# Fitting a nanobody to deuterolysin from Pyricularia

How do you grip a surface where charged side chains crowd around greasy ones? At this site on deuterolysin from Pyricularia, aspartates, glutamates and lysines lie among leucines, isoleucines and a phenylalanine. A binder has to cover the nonpolar parts without leaving buried charges unpaired.

Everything you will hear about structure and binding comes from a prediction model, with no laboratory measurement behind it.

Here is the target: MLFLFILGYLYTPATSAFINTGTFLQPINNYKEFSNDIHGALNKRAYIQKGSQCSSSEASEIRGALESCAVLAQHAFHAVKSDEELFEFIFKTDSTDIQDLVEQNFKKLYEECSRKEDEVYITCEDETGKCKENQGYKNVLGYARIAKEQIVICPNFFNQPESSSEITATNQDTTIMHELAHIILDLPEDFGYEWTGVHKLDSTKSIKNPDSYVIFAQCARYGSCY

And here is our starting nanobody: QVQLVESGGGLVQAGGSLRLSCAVSGRTSRLNAMGWFRQAPGKEREFVAGIILYSDKTYVADSAKGRFTISRDNAKNSVYLQMDSLKPEDTALYYCAASGNLYALTLYLPEKYTYWGQGTQVTVSS

Folding the sequences together gives this model.
């Protein structure tokens, strides 16, 4: 809200000192900025904000998922330009302008998964009831409330593995990346899920589809997608 | 969660210069592109110039090429449009706009921009 910045910004409930970053996105000189420090940053940050309604065990699992998400984003970031065949296979284009966009998007996901930016509030409290609404669908693990910049972690999230080399598996780390893509990349819609849904998209929808980023990152980390 | 405020418009004689400013506040780290658009009375909003923030590549509409320059100042979270050799047909309301998911081929499309300023008037007299 505009209004928050006028008031000197001390108000924000997520503050967070973090909400008002004030700095434009810089050109990526990216390899040096990010390859050297992932574990140090993660070890020194609170990953789950006060009032999250996550138990200590749940918060620990979410922290592991965030760490694994950061690793996925790092592999994906490097693969955008180093594996152009994978890039074209998932994003349906060889455009260098779109490669630059997607590379930047994985940097954004990395920074949030590693909590360097810590812009998104993660909670286990399902205020909207959406976790219950979808209990008949076994794959409801969490969801994004984009306007609130909030991810809700559903109980079934904790029944999934942290990560998996099965490219199309839904895991804790891929769920986190998927929901962060909605918020951090401003992608309000899901145009396709999983391998089949991702594969059918053209380039314009692929770059706006959270699961296209997730599948690319899985492929980059574990190989063998084309 | 992003606000854009334009300034620097005014009345200028043909052949003169103006520099428009766009001050940006809010979650600016998520923005990947900024653009300047203009709208003359009775016309649709048209692209003037744009910048891709993650590469610093700039683009200028053919009608303004060689006369207008877009730039940015990260310390001030501002984007500028330097307008030289102004013509009466440059008279319009000039808008600053921003988005988090643009690239070069979509930079000129006003419907792809999420955030808009209120506009600043530029009037070029002959």
């Amino acid at each position: 809200m505009l209004f928050l910045f006028i008031l000197g910004y001390l108000y924000t409930p997520a503050t967070s000192a973090f909400i008002n970053t004030g700095t434009f996105l810089q050109p990526i000189n990216n390899y040096k900025e990010f390859s050297n420090d992932i574990h140090g940053a993660l070890n020194k940050r609170a990953y789950i904000q006060k009032g999250s309604q996550c138990s200590s065990s749940e918060a620990s699992e979410i922290r592991g998922a965030l760490e694994s998400c950061a690793v996925l984003a790092q592999h994906a970031f490097h693969a955008v330009k180093s594996d152009e065949e994978l890039f074209e296979f998932i994003f349906k284009t060889d455009s260098t302008d779109i490669q630059d966009l997607v590379e930047q998007n994985f940097k954004k996901l990395y920074e949030e998964c590693s909590r360097k930016e810590d812009e998104v509030y993660i909670t286990c409290e399902d205020e909207t009831g959406k976790c219950k609404e979808n209990q008949g669908y076994k794959n409801v693990l969490g969801y994004a409330r984009i306007a609130k910049e909030q991810i809700v972690i559903c109980p079934n999230f904790f029944n999934q593995p942290e990560s998996s080399s099965e490219i199309t598996a839904t895991n804790q780390d891929t769920t986190i990346m998927h929901e962060l893509a909605h918020i951090i990349l401003d992608l309000p819609e899901d145009f396709g899920y999983e391998w089949t849904g991702v594969h059918k998209l053209d380039s314009t929808k692929s770059i706006k589809n959270p699961d296209s980023y997730v599948i690319f990152a899985q492929c980059a980390r574990y190989g063998s997608c084309y | 969660q992003v606000q854009l405020v334009e300034s620097g418009g005014g009345l200028v004689q043909a052949g003169g210069s103006l520099r428009l400013s766009c001050a940006v506040s809010g979650r600016t780290s998520r923005l990947n592109a900024m653009g300047w658009f203009r709208q003359a009375p009775g016309k649709e909003r048209e692209f003037v110039a744009g910048i891709i923030l993650y590469s610093d590549k700039t683009y200028v509409a053919d009608s303004a090429k060689g006369r207008f320059t877009i730039s940015r100042d990260n310390a001030k979270n501002s984007v500028y449009l330097q307008m030289d050799s102004l013509k009466p047909e440059d008279t319009a309301l000039y808008y600053c706009a921003a988005s988090g998911n643009l690239y070069a081929l979509t930079l000129y499309l006003p419907e792809k921009y999420t955030y808009w300023g209120q506009g600043t008037q530029v009037t070029v007299s002959s």

We number sequentially along each chain, without an antibody numbering scheme. Substituted residues always belong to the binder, and the partners they touch belong to the target. Each variant is built on, and compared with, the best design so far, our current lead.

## Leucine 102 to isoleucine, tyrosine 103 to valine

We begin in CDR3, where Leu102 grazes the target's Leu101 and Tyr103 rests against Ile98 and Ile207. After these substitutions, the binder is predicted to bind more loosely, so we keep the starting design.

The model cannot place this variant reliably. Valine may be too short to span the surface the ring covers, though isoleucine could share the blame.

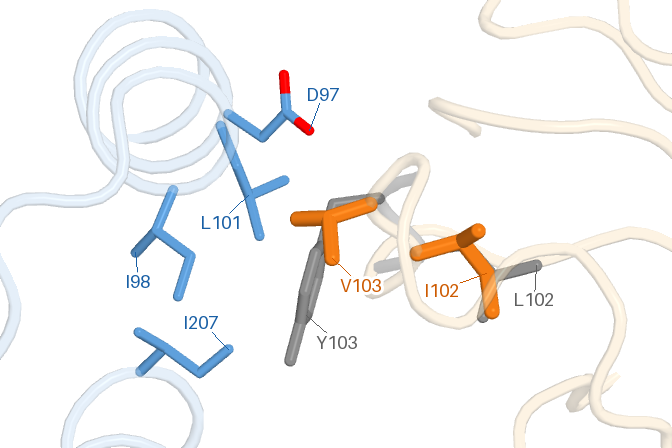
Tyrosine 103 to valine and leucine 102 to isoleucine beside the target's Ile98, Leu101 and Ile207, with old side chains gray, new ones orange and target residues blue. The close-ups each come from a single predicted structure, whose polar contacts are dashed; the text follows the consensus of the predictions, so the two can differ.

## Arginine 30 to tyrosine, aspartate 56 to glutamate

Arg30, in CDR1, forms salt bridges with Glu119 and Glu149, lies against Ile184 and hydrogen-bonds through its backbone to Lys108. Asp56, in CDR2, only brushes Pro27. With these substitutions, predicted binding goes down, and the lead stands.

No dependable pose emerges. A neutral tyrosine cannot balance the glutamates, which makes it the likelier culprit.

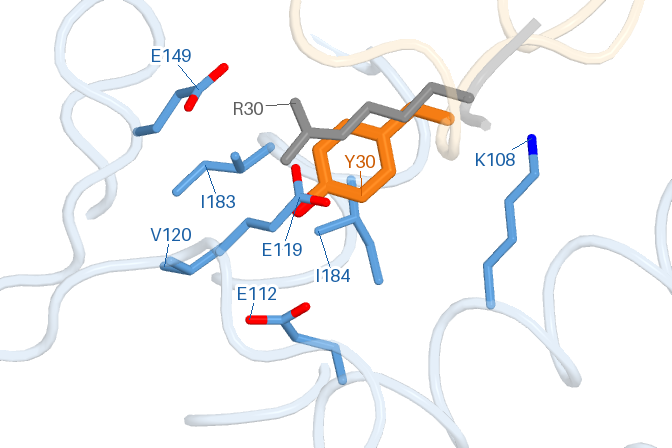
Arginine 30 to tyrosine, with the target's Lys108, Glu119, Glu149 and Ile184.

## Leucine 109 to glycine

The binder's Leu109, in CDR3, has no lasting contact with the target. Introduced into the current lead, glycine produces a predicted gain in binding, and we carry it forward.

Glycine makes no lasting contact either, but the pose moves. The binder's Asn32 gains a hydrogen bond to Lys108, and Tyr103 reaches Leu187 and Lys208, while Thr28 leaves Phe24 and Asn77 loses its hydrogen bonds to the target's backbone. The effect looks indirect: perhaps a more flexible loop settles differently.

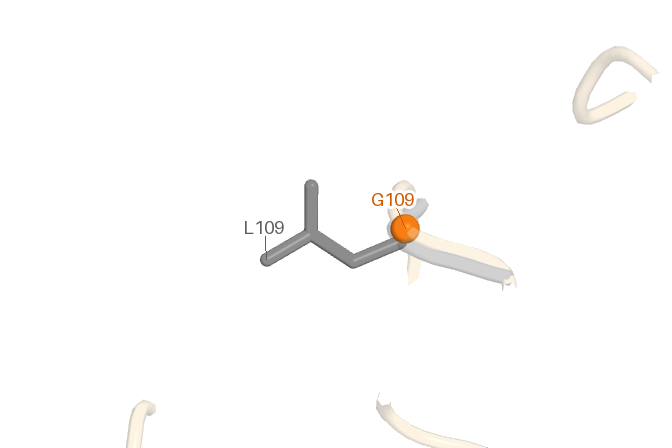
Leucine 109 to glycine, with the old binder laid onto the new pose and no target residue near enough to draw.

## Tyrosine 54 to aspartate, tyrosine 103 to glutamine

Tyr54, in CDR2, lies across Asp100, Leu101 and Gln104 of a target helix. Tyr103 now touches Leu101, Leu187, Ile207 and Lys208, and hydrogen-bonds to the backbone of Leu185. In this variant, the binder's predicted hold is much weaker, and we set it aside.

The model settles on no arrangement. Both rings are gone, and aspartate would bring negative charge near Asp100, so either substitution could be responsible.

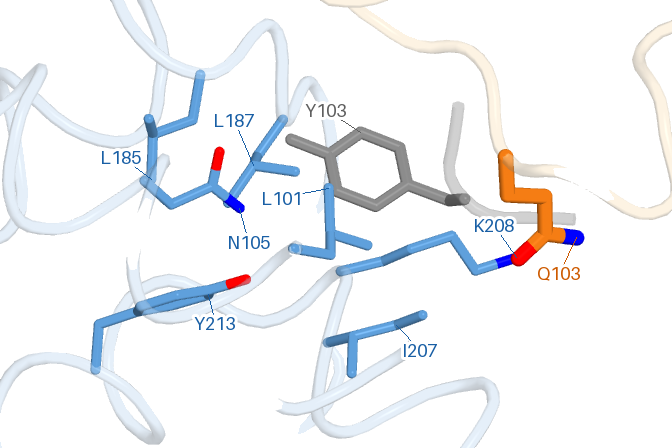
Tyrosine 103 to glutamine, overlaid on the earlier pose, with the target's Leu101, Leu185, Leu187, Ile207 and Lys208.

## Arginine 27 to glycine, leucine 53 to isoleucine

Arg27, in CDR1, pairs with Glu119 and Glu149, while Leu53 has no consistent partner. The variant is predicted to be a poorer binder than the current lead, which stays.

The pose shifts, and neither new residue keeps contact with the target. Losing the salt bridges is the simplest explanation, suggesting that Arg30 alone does not fully satisfy these glutamates.

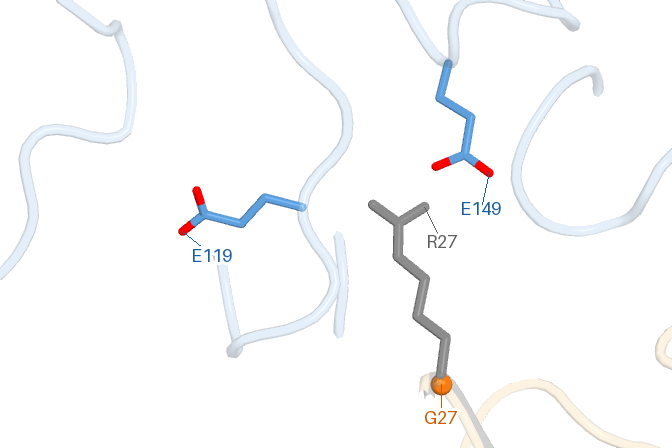
Arginine 27 to glycine, with the target's Glu119 and Glu149.

## Serine 29 to arginine, asparagine 32 to aspartate

Staying in CDR1, Ser29 skims Lys108, and Asn32 hydrogen-bonds to it. Carrying both substitutions, the modelled complex appears more stable, and this becomes our lead.

In an adjusted pose, Arg29 forms salt bridges with Glu111 and Glu117, Asp32 forms one with Lys108, and the binder's framework Arg72 settles against Leu25. Each new charge meets its opposite, which plausibly explains the gain, though we cannot divide the credit.

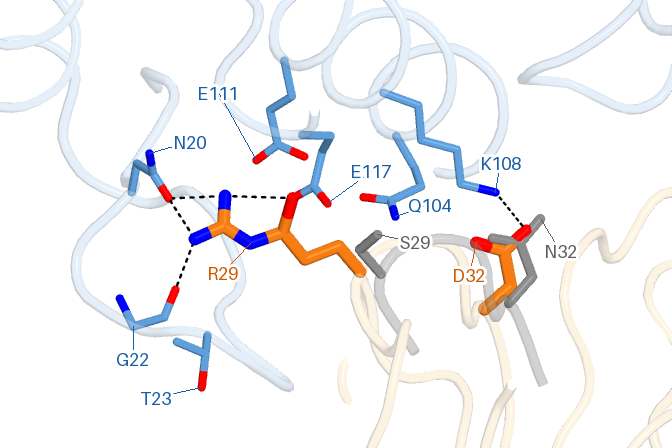
Serine 29 to arginine and asparagine 32 to aspartate, with the target's Lys108, Glu111 and Glu117.

## Arginine 29 to glutamate, serine 55 to lysine

Arg29 holds Glu111 and Glu117, and Ser55, in CDR2, sits at the edge of Asp100. After these substitutions, the binder is expected to bind far more loosely, so neither is kept.

There is no trustworthy pose to inspect. Glutamate would probably be repelled by the acids that arginine attracts, and whatever lysine might offer near Asp100 does not rescue the variant.

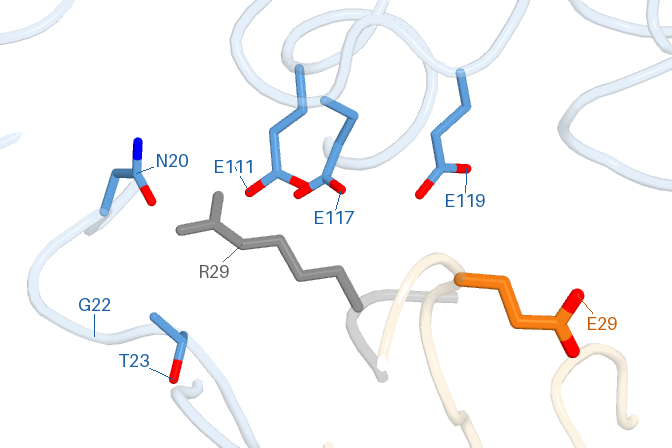
Arginine 29 to glutamate, overlaid on the earlier pose, with the target's Glu111, Glu117 and Glu119.

## Arginine 27 to histidine, aspartate 32 to glutamine

Arg27 pairs with Glu119 and Glu149, and Asp32 with Lys108. With both replaced, predicted binding falls sharply, and the lead is unchanged.

As the binder shifts, His27 manages a hydrogen bond to Glu119, while Gln32 only skirts Leu101, Asn105 and Lys108. The binder's Asn101 gains a hydrogen bond to Asp186, but Arg30 loses its backbone bond to Lys108. Largely neutral side chains seem poor stand-ins for these charges.

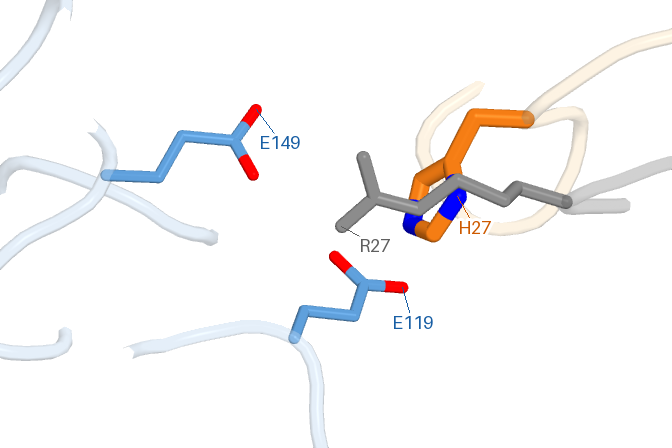
Arginine 27 to histidine, with the target's Glu119 and Glu149.

## Arginine 29 to proline, tyrosine 54 to leucine

Arg29 engages Glu111 and Glu117, while Tyr54 covers Asp100, Leu101 and Gln104. Introduced into the current lead, the pair of substitutions produces a large predicted loss in binding, and we discard it.

The variant cannot be positioned with confidence. Proline removes a charge and constrains the backbone, and leucine, though hydrophobic, lacks a flat face. Either could matter.

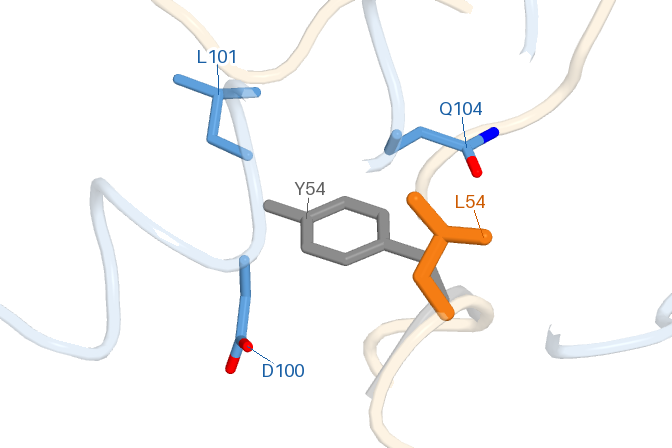
Tyrosine 54 to leucine, overlaid on the earlier pose, with the target's Asp100, Leu101 and Gln104.

## Tyrosine 54 to lysine, asparagine 101 to aspartate

Tyr54 rests on that same helix, and the binder's Asn101, in CDR3, lies against Leu185. In this variant, the predicted hold on the target is much weaker, and we retain the lead.

The model offers no reliable pose. You might expect lysine to suit Asp100, but it probably covers the target's Leu101 poorly. The new aspartate may also be unwelcome near Asp186.

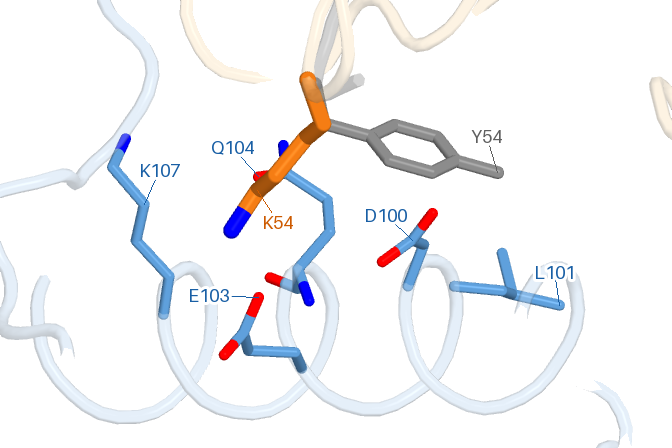
Tyrosine 54 to lysine, overlaid on the earlier pose, with the target's Asp100, Leu101, Glu103 and Gln104.

## Arginine 30 to serine, lysine 57 to glutamate

Arg30 bridges Glu119 and Glu149 and touches Ile184 and Lys108. Lys57, in CDR2, pairs with Asp97. The variant is predicted to be a far poorer binder than the current lead, and it goes no further.

Its placement is unresolved. Removing one positive charge and reversing another, both facing acids, probably undermines separate parts of the interface at once.

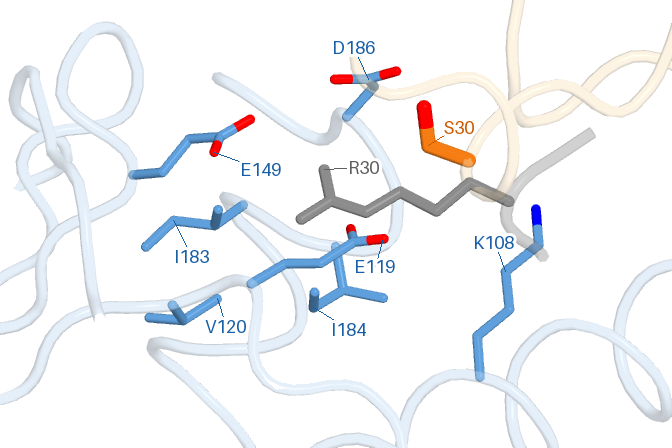
Arginine 30 to serine, with the target's Lys108, Glu119, Glu149 and Ile184.

## Asparagine 101 to leucine, leucine 102 to methionine

The binder's Asn101 touches Leu185, and its Leu102 grazes the target's Leu101. Carrying these substitutions, the modelled complex appears less stable, so the lead remains.

The new leucine contacts Leu185 and Asp186, while methionine finds no regular partner. The binder's Leu105 reaches Asp97, but Tyr103 loses a hydrogen bond it has been making to Asn105. That loss may contribute, although the contacts give no clear explanation.

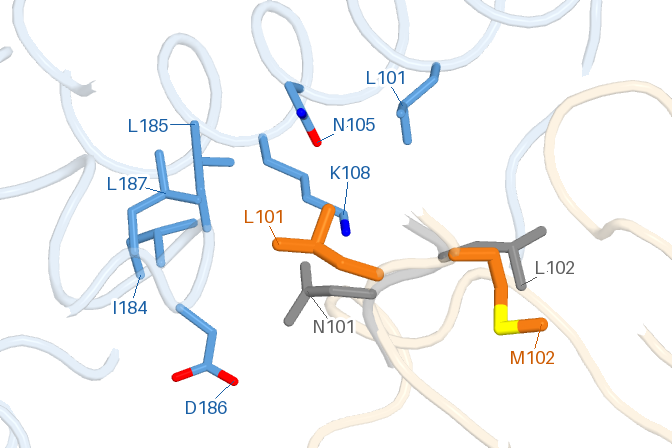
Asparagine 101 to leucine and leucine 102 to methionine, with the target's Leu101, Asn105, Leu185 and Asp186.

## Leucine 102 to tyrosine, tyrosine 103 to lysine

Leu102 makes only its glancing contact, whereas Tyr103 sits among Leu101, Leu187, Ile207 and Lys208, hydrogen-bonding to Asn105 and the Leu185 backbone. After these substitutions, the binder is predicted to bind more loosely, and we drop them.

The pose changes, with Tyr102 taking over Leu187 and Lys208 while Lys103 hardly reaches Asp186. The binder's Leu105 meets the target's Leu101, and Arg72 leaves Leu25. A ring moved along by one position apparently recovers only part of the original fit.

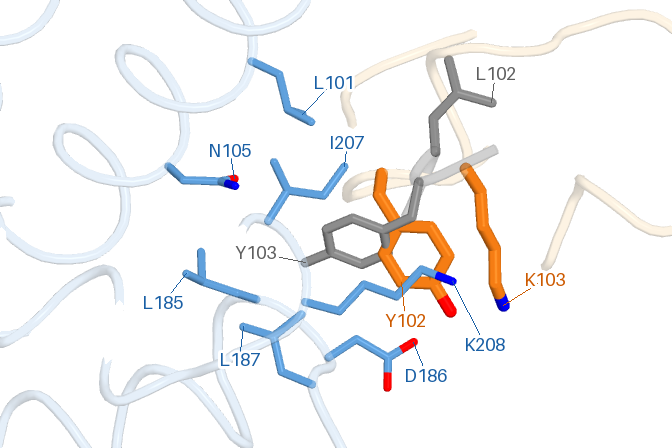
Leucine 102 to tyrosine and tyrosine 103 to lysine, with the target's Asp186, Leu187, Ile207 and Lys208.

## Tyrosine 54 to asparagine, aspartate 56 to phenylalanine

Tyr54 covers Asp100, Leu101 and Gln104, and Asp56 has no stable contact. With these substitutions, predicted binding drops steeply, so we stay with the lead.

No convincing pose appears. Small, polar asparagine probably leaves the helix uncovered, and a ring at position 56 does not compensate.

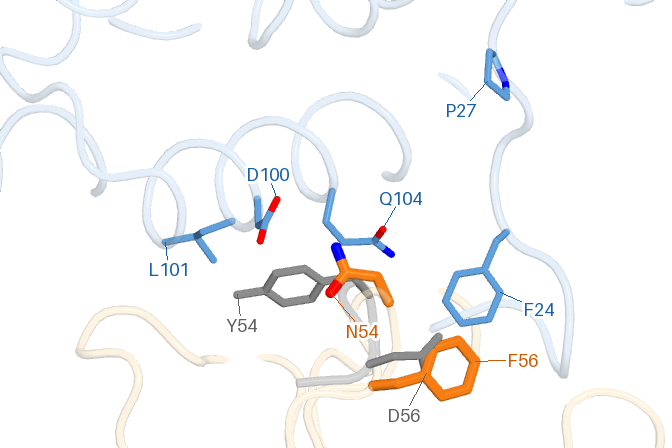
Tyrosine 54 to asparagine and aspartate 56 to phenylalanine, with the target's Pro27, Asp100, Leu101 and Gln104.

## Arginine 29 to threonine, tyrosine 103 to threonine

Arg29 pairs with Glu111 and Glu117, and Tyr103 occupies its largely nonpolar niche around Leu187 and Ile207. Introduced together, the threonines produce a large predicted loss in binding, and neither is carried forward.

In the shifted pose, Thr29 touches Glu117 and hydrogen-bonds to Glu119, while Thr103 retains only the target's Leu101. Threonine seems to lack the charge for the first site and the reach for the second.

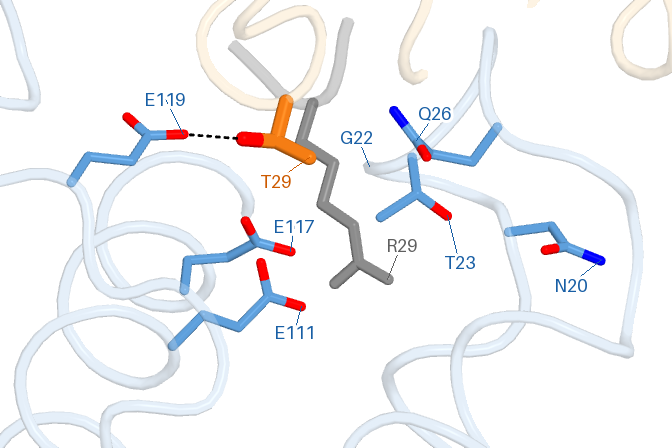
Arginine 29 to threonine, with the target's Glu111, Glu117 and Glu119.

## Aspartate 32 to threonine, lysine 57 to arginine

Asp32 pairs with Lys108, and Lys57 with Asp97. In this variant, the binder's predicted hold is much weaker, and the lead stays.

Arg57 actually bridges both Asp97 and Asp100, but Thr32 merely rests on the target's Leu101. As the pose moves, Tyr103 gains Ile98 but loses its hydrogen bonds, and Arg72 leaves Leu25. An extra salt bridge apparently cannot pay for the disruption elsewhere.

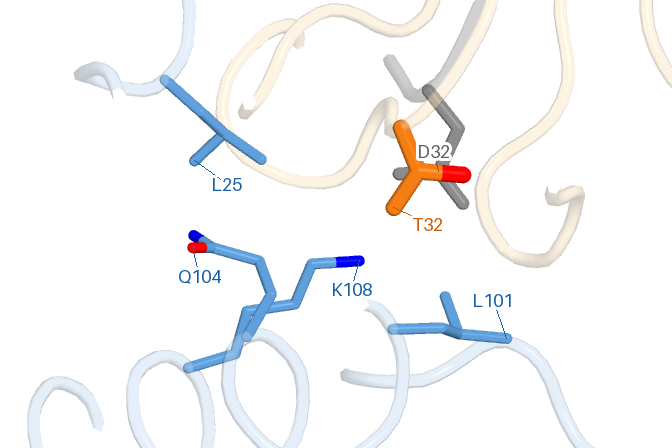
Aspartate 32 to threonine, with the target's Leu101, Gln104 and Lys108.

## Leucine 31 to isoleucine, tyrosine 54 to phenylalanine

Leu31, in CDR1, just brushes Gln104, and Tyr54 lies over Asp100, Leu101 and Gln104. The variant is predicted to be a better binder than the current lead, and we keep both substitutions.

Phe54 covers the same residues, suggesting that the ring matters and the hydroxyl is dispensable. Ile31 has no persistent contact, but its neighbors rearrange: Arg29 engages Glu112 and Glu119, and Arg30 trades its backbone hydrogen bond to Lys108 for a bond to the backbone of Ile183. We cannot tell which substitution drives the gain.

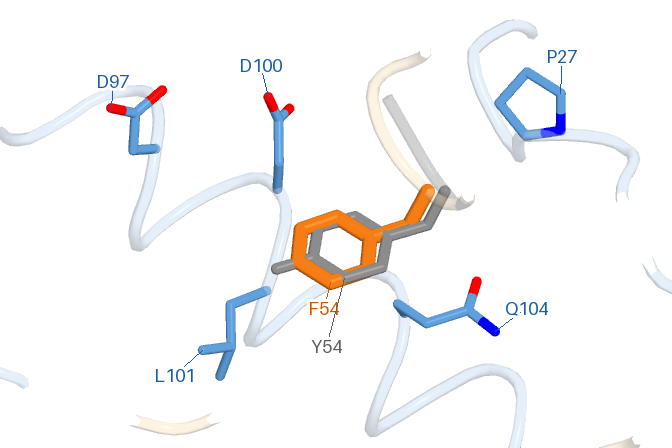
Tyrosine 54 to phenylalanine, with the target's Asp100, Leu101 and Gln104.

## The resulting design

That variant is our best overall. It combines leucine 109 to glycine, serine 29 to arginine, asparagine 32 to aspartate, leucine 31 to isoleucine and tyrosine 54 to phenylalanine. It is predicted to bind far better than the start, although the model is only moderately confident of the interface.

Here is its sequence: QVQLVESGGGLVQAGGSLRLSCAVSGRTRRIDAMGWFRQAPGKEREFVAGIILFSDKTYVADSAKGRFTISRDNAKNSVYLQMDSLKPEDTALYYCAASGNLYALTLYGPEKYTYWGQGTQVTVSS

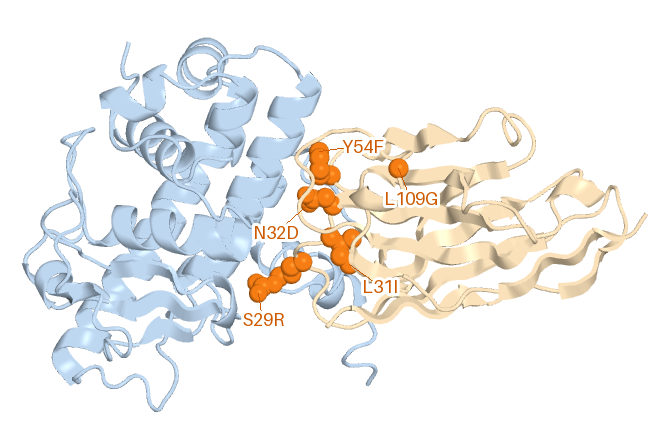
The whole final complex, with the target pale blue, the binder pale orange and the side chains that differ from the start as orange spheres.

## What this target wants from a binder

The predictions favor matched charges: arginines at binder positions 27, 29 and 30 facing the target's Glu112, Glu119 and Glu149, aspartate at 32 facing Lys108, and lysine retained at 57 facing Asp97.

They also favor aromatic rings at positions 54 and 103. Phenylalanine or tyrosine at 54 covers the helix around the target's Leu101, while tyrosine at 103 combines packing near Leu187 and Ile207 with hydrogen bonding. Around these anchors, the binder's Val24, Thr28, Leu53, Asn74 and Asn77 cover the target's Phe24 and Leu25, and glycine at 109 appears to help indirectly.

Since most substitutions come in pairs, these individual preferences remain inferences. Still, the predictions favor designs that avoid neutralizing or reversing the paired charges, and avoid trading either ring for a nonaromatic side chain, even when the exchange offers a new contact.